# Minibinder variants against a plasmid stabilization system protein

The target was a plasmid stabilization system protein from Cyanobacteriota.

Target sequence: MSQIVWMQTAINDLNRHYDFIKLNNADAAARAVQAIVSSAESLQENPRRGAIVDEIAGLRKLVVSFGKYGFIIHYVILEDDIVILRIYHGRENRPR

Starting binder sequence: MTKLELFQQKMAIIQAERVGSSPEEVLRAAGEWLRERGYDLSKMTDDEAMQKFLDAAREAAREIKRRQ

Structure prediction before any mutation:
């Protein structure tokens, strides 16, 4: 079974999203984090479920359903590891 | 190829595409960033080295973009 490796950049993104949502709704902030973490953990069973963003690097994205816009997890597969790189809000301006 | 080397190649490709450069230039600039700060990835665990290399690659990409 593949292992999840969280890069500090992704942890920082997660905290930023939590803090932003918590300003108005602490329960929603907690649910957002759970949705993101649960979605990332689902990759252990099916690492390739995320859509290819960059075929050469193998960069993939996984859409997290939450609220109106959700979140996008950017990750790569590295042998037995699933390396979580960034987490964007669905309306956030991102490189891809 | 080691796990760390594969990670470095993937991050260099990703960062190079974001700034319109080559992976080779990102790798060179990231190596320079690390040397200037006294970091030696061979003395780190794989996880620590991956974290530090990503920092270096992101900073290298910013520098390359600034010169364009």
């Amino acid at each position: 079974m593949s292992q999840i490796v969280w890069m500090q950049t992704a942890i920082n993104d997660l905290n930023r999203h939590y803090d932003f949502i918590k300003l108005n709704n602490a329960d929603a902030a907690a649910r957002a984090v759970q949705a993101i973490v649960s979605s990332a953990e689902s990759l252990q069973e099916n690492p390739r479920r995320g859509a290819i963003v960059d075929e050469i690097a193998g960069l993939r994205k996984l859409v997290v359903s939450f609220g109106k816009y959700g979140f996008i997890i950017h990750y790569v597969i590295l042998e037995d590891d699933i390396v979580i790189l960034r987490i964007y809000h669905g309306r956030e301006n991102r490189p891809r | 190829m080691t796990k760390l080397e594969l990670f470095q190649q993937k991050m260099a490709i990703i960062q190079a595409e974001r700034v319109g450069s080559s992976p080779e230039e990102v790798l060179r600039a990231a190596g320079e960033w690390l040397r200037e700060r006294g970091y030696d990835l061979s003395k780190m665990t794989d996880d620590e080295a991956m974290q530090k290399f990503l920092d270096a690659a992101r900073e290298a990409a910013r520098e390359i973009k600034r010169r364009q």

All structures and binding effects described here were predicted by computer, and none was measured in a laboratory.

Step 1. The binder mutation I13L lowered predicted affinity relative to the starting design, which remained the parent (the best design so far). In helix 1, I13 lay against target I56 and A57, and leucine touched the same pair. The contacts did not explain the difference, although isoleucine's branching may fit this loop better.

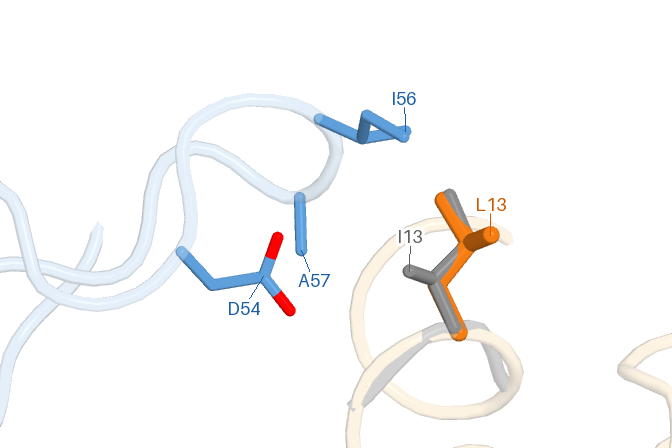
Binder mutation I13L, with the old side chain in gray, the new one in orange, and target D54, I56 and A57 in blue. Throughout, dashed lines are the polar contacts of just the one model drawn; the text follows the consensus of the predictions, so the two can differ.

Step 2. With M11F and R18I together, predicted affinity was far lower. Both sites were in helix 1, where M11 had rested on target V76 and L85, and R18 on target P95, close to the like charge of target R86. The variant could not be placed reliably on the target. A rigid ring may fit poorly where flexible methionine had been, but neither mutation was tested alone.

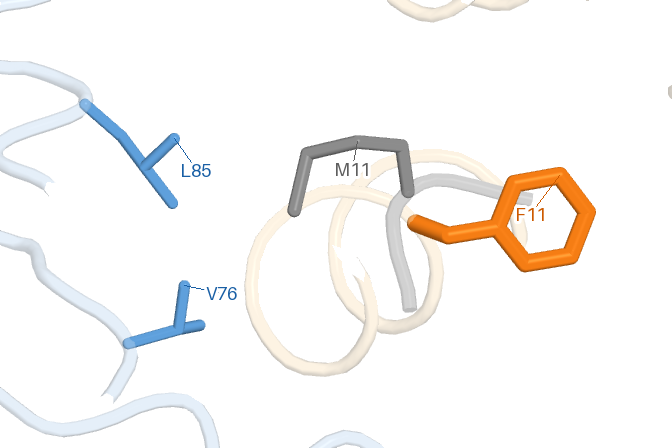
M11F overlaid on the parent's pose, with target V76 and L85.

Step 3. Combining K3Y and K10F in helix 1 gave lower predicted affinity. Binder K3 had touched target L78 and E79 and formed a salt bridge with D81. Binder K10 had touched target A57 and L78 and hydrogen-bonded to the A57 backbone. The new contacts were uncertain, but tyrosine lacks the charge for the bridge and phenylalanine's ring cannot donate that bond, so either loss may have mattered.

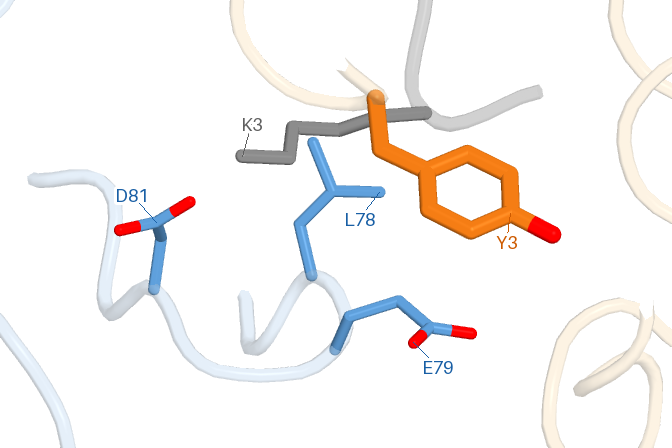
K3Y beside target L78, E79 and D81.

Step 4. Predicted affinity fell with E17H, also in helix 1. The glutamate had been near target D54, another negative charge, and no dependable binding arrangement emerged for histidine. Simply removing that like charge was apparently not enough to help, and the cause of the drop remained unclear.

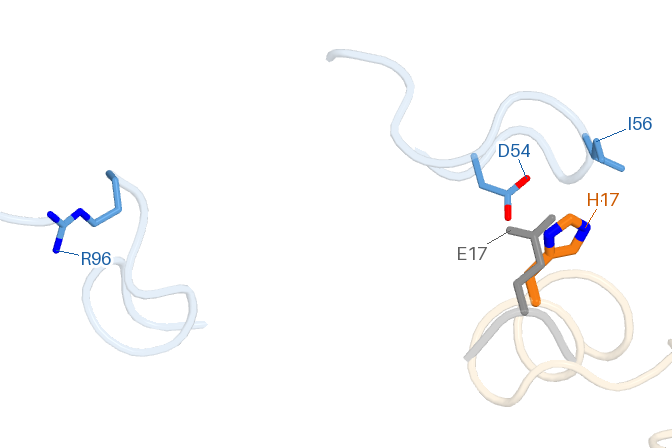
E17H with target D54, I56 and R96.

Step 5. The pair K10L and R18W made predicted affinity much lower. A leucine side chain cannot reproduce the hydrogen bond from binder K10 to target A57, and tryptophan may have been too bulky near target P95. These were only inferences, because the variant's position on the target was unresolved.

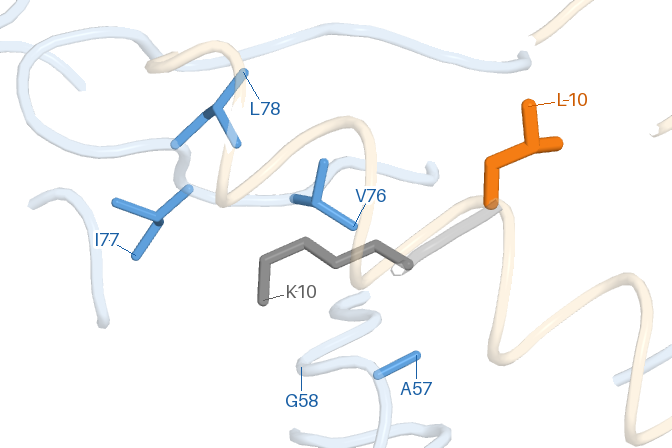
K10L overlaid on the parent's pose, with target A57, G58, V76, I77 and L78.

Step 6. D47H, in helix 3, raised predicted affinity and was carried into the new parent. The aspartate had made no lasting contact with the target, whereas histidine settled against target V5. Elsewhere, binder K3 gained a salt bridge with target D80. The ring probably offered valine a better packing surface, and removing a negative charge near the acidic target D81 may also have helped.

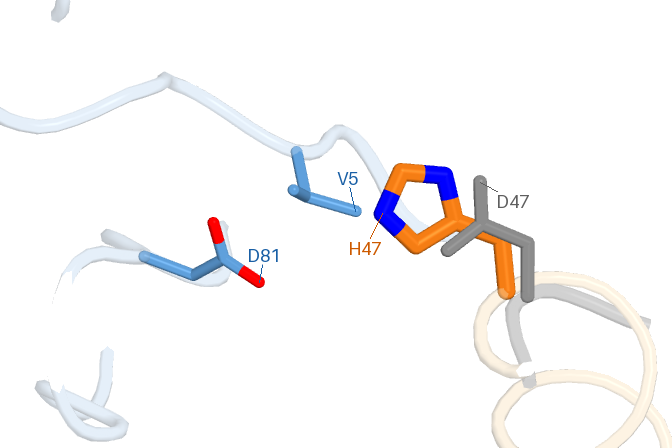
D47H beside target V5 and D81.

Step 7. With L6R and D46L, predicted affinity was far higher, and both joined the parent. In helix 1, L6 had leaned on target L78, while arginine only grazed target L78 and E79. Position 46, in helix 3, had no persistent target contact before or after. The contacts therefore did not account for so large a gain. Both mutations made the binder more positive, which may suit the acidic target stretch from E79 to D81.

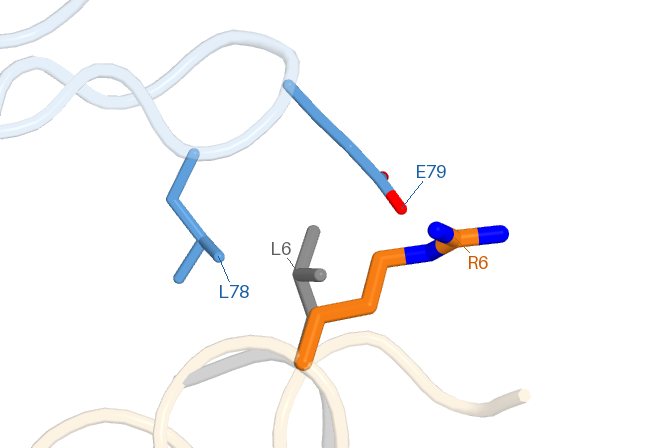
L6R beside target L78 and E79.

Step 8. K3E lowered predicted affinity sharply. The parent's K3 had lain along target L78, E79 and D81, with salt bridges to D80 and D81. No reliable complex was obtained for the variant, but reversing the charge probably turned attraction to this acidic patch into repulsion.

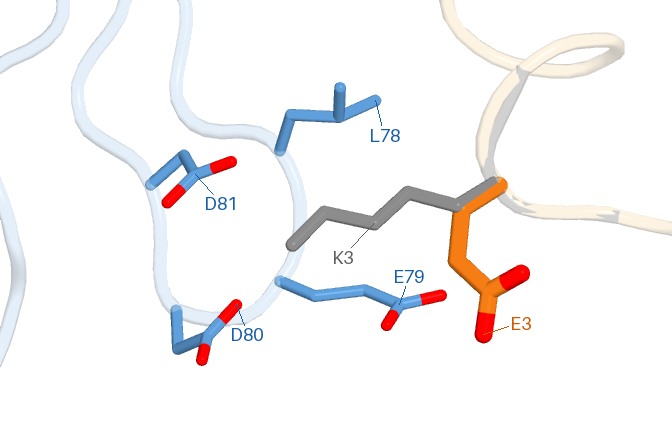
K3E overlaid on the parent's pose, with target L78, E79, D80 and D81.

Step 9. Predicted affinity was far lower with F7D. The phenylalanine, in helix 1, had made a hydrophobic contact with target L78, and the aspartate's contacts could not be established. A short, charged side chain would be expected to give up that packing and to be costly to bury against leucine.

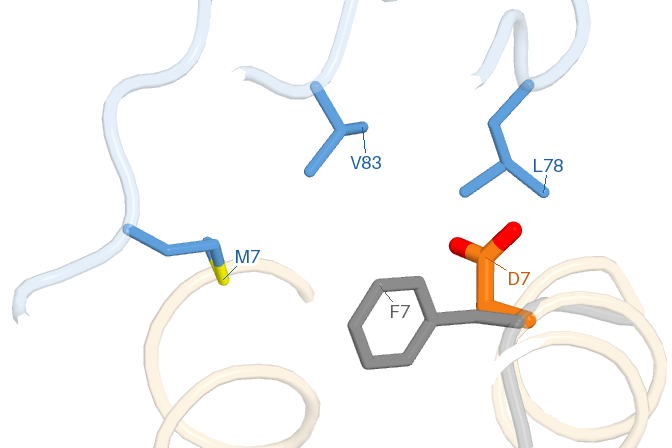
F7D overlaid on the parent's pose, with target M7, L78 and V83.

Step 10. K3Y with K10M produced much lower predicted affinity. In the parent, K3 had paired with target D80 and D81, while K10 had lain across target V76 and L78 and bonded to the A57 backbone. The variant's binding geometry was uncertain. Methionine resembles lysine's long stem but lacks its charged tip, so the loss of polar interactions at one or both sites was a plausible cause.

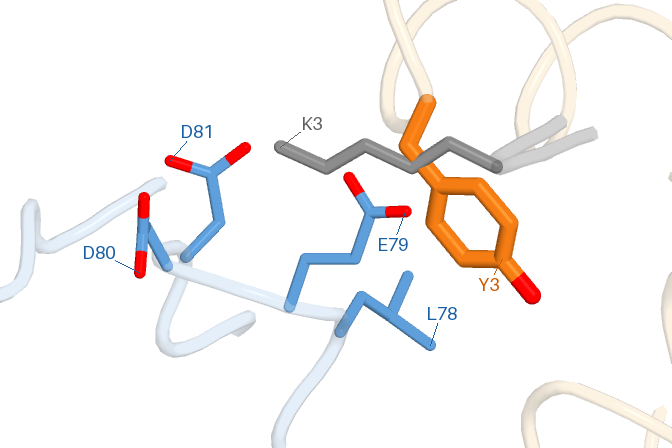
K3Y with target L78, E79, D80 and D81.

Step 11. When I14Q and H47Y were combined, predicted affinity fell steeply. In helix 1, I14 had nestled against target A57 and L59, while binder H47 had covered target V5. Neither replacement could be positioned with confidence. Glutamine may have been too polar for its site, or tyrosine too large, and this step could not distinguish the two.

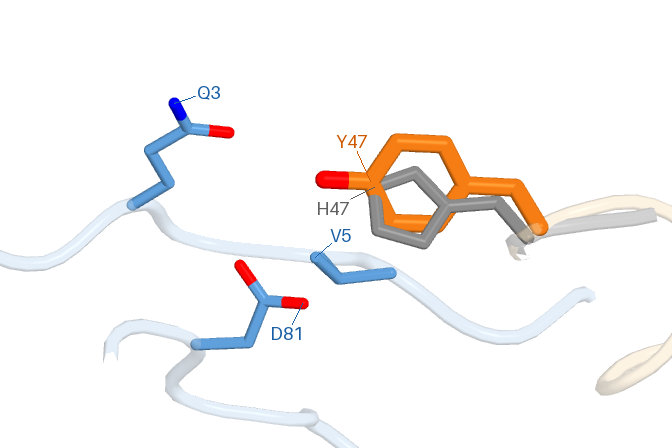
H47Y overlaid on the parent's pose, with target Q3, V5 and D81.

Step 12. R6V and R18L together left predicted affinity far below the parent's. Binder R6 had brushed target L78 and E79, and binder R18 had touched target P95 near R86. The variant gave no trustworthy contacts to compare. Losing positive charge, or making these sites hydrophobic, may have outweighed any relief of repulsion from target R86.

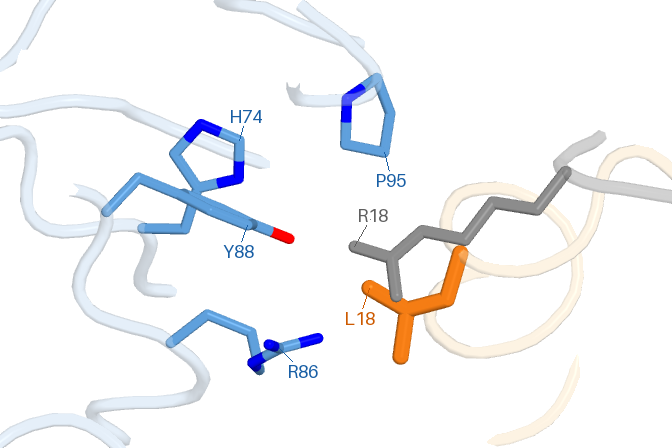
R18L overlaid on the parent's pose, with target H74, R86, Y88 and P95.

Step 13. The variant carrying K3R and K10F had much lower predicted affinity. Its placement was unresolved. Arginine could in principle have kept the salt bridges to target D80 and D81, whereas phenylalanine could not keep the hydrogen bond to target A57. That cast suspicion on K10F, although arginine's different shape could also have contributed.

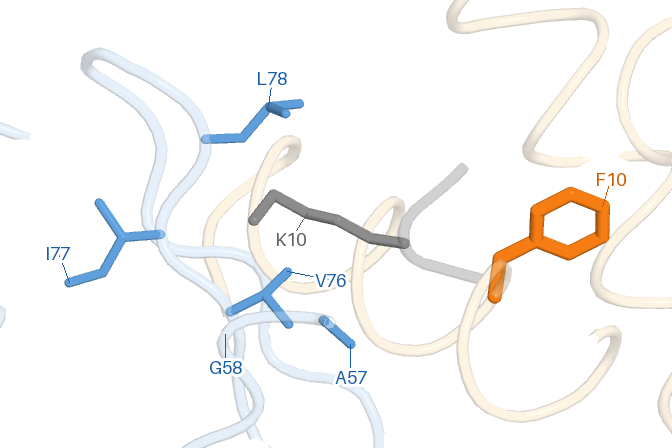
K10F overlaid on the parent's pose, with target A57, G58, V76, I77 and L78.

Step 14. K3N plus H47R brought a large drop in predicted affinity. The modelled complex was too uncertain to interpret. Asparagine, short and neutral, cannot replace lysine's salt bridges to target D80 and D81, and arginine may have fitted target V5 less well than histidine. Net charge was roughly preserved, suggesting that charge alone was not enough.

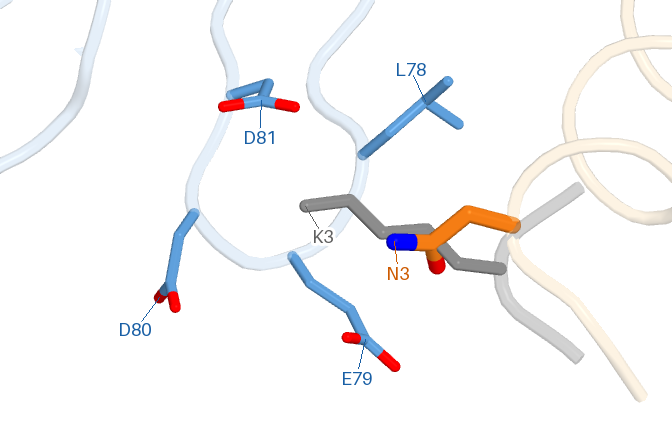
K3N with target L78, E79, D80 and D81.

Step 15. R6A alone gave far lower predicted affinity. Arginine had lightly touched target L78 and E79, and alanine kept only the faint contact with L78. Binder K10 also lost its packing against target V76. R6 thus mattered despite its slight contacts, perhaps by attracting the acidic patch from a distance or by helping to seat helix 1.

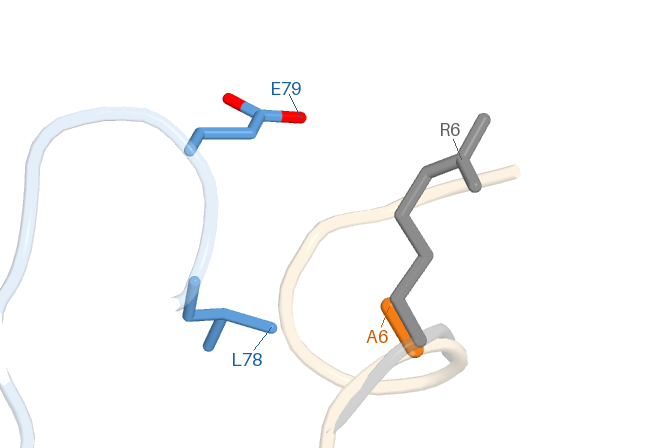
R6A beside target L78 and E79.

Step 16. E17R with R18Q raised predicted affinity, and this variant became the parent. Binder E17 had formed a salt bridge with target R96 but lain near the negative target D54. Arginine gave up that bridge, packed against D54 and formed a salt bridge with it instead. Binder Q18 kept the contact with target P95 without placing a positive charge beside target R86. Both mutations plausibly improved the charge match, but their contributions were not separated.

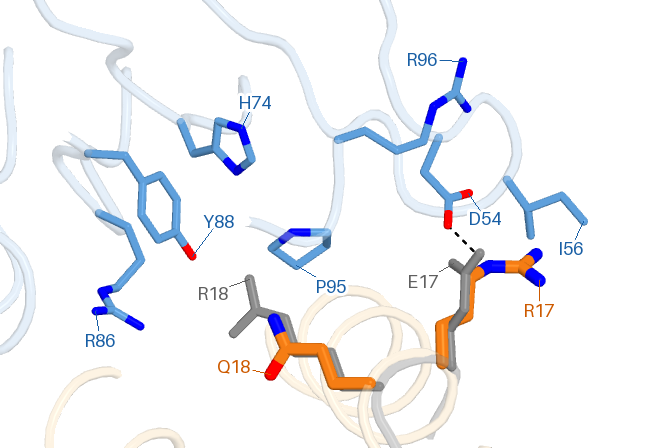
E17R and R18Q with target D54, I56, H74, R86, Y88, P95 and R96.

Step 17. With I13Y and I14Y, predicted affinity was much lower. Binder Y13 still met target I56 and A57, but binder Y14 kept only target L59 and lost A57. Binder K10 again lost contact with target V76. The larger rings may have kept helix 1 from sitting closely against the target.

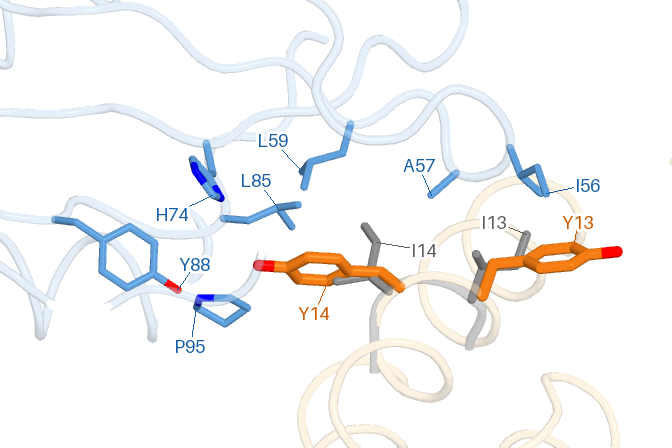
I13Y and I14Y with target I56, A57, L59, H74, L85, Y88 and P95.

The best design overall came from step 16 and carried L6R, E17R, R18Q, D46L and D47H. Its predicted affinity was far higher than the starting design's, and its interface was modelled with confidence.

Final binder sequence: MTKLERFQQKMAIIQARQVGSSPEEVLRAAGEWLRERGYDLSKMTLHEAMQKFLDAAREAAREIKRRQ

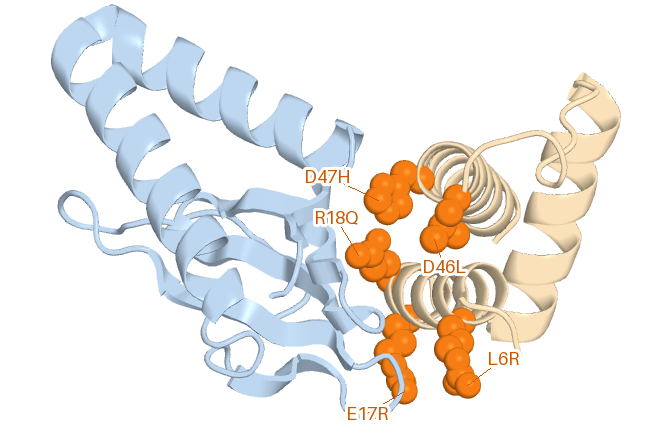
The whole final complex, with the target in pale blue, the binder in pale orange, and side chains that differ from the start as orange spheres.

For this target, the predictions favored positive side chains placed against its acidic residues. These were lysine at binder position 3 for target D80 and D81, arginine at position 6 near target L78 and E79, and arginine at position 17 for target D54, the last accompanied by neutral glutamine at position 18. They also favored keeping binder K10, with its hydrogen bond to the target A57 backbone, although it was never mutated alone.

Between these charges, the preferred side chains were hydrophobic: binder F7 on target L78, M11 on target V76 and L85, and I13 and I14 on the patch formed by target I56, A57 and L59. In helix 3, histidine suited position 47, where it met target V5 and, in the final model, hydrogen-bonded to target D81. Binder M50, Q51, L54 and R58 also made contacts but were not varied. The predictions argued against acidic residues at binder positions 3, 7 and 47, leucine at 13, histidine at 17 and alanine at 6. On the weaker evidence of paired mutations, they also disfavored aromatic rings at positions 3, 10, 11, 13 and 14, and hydrophobic residues at 18.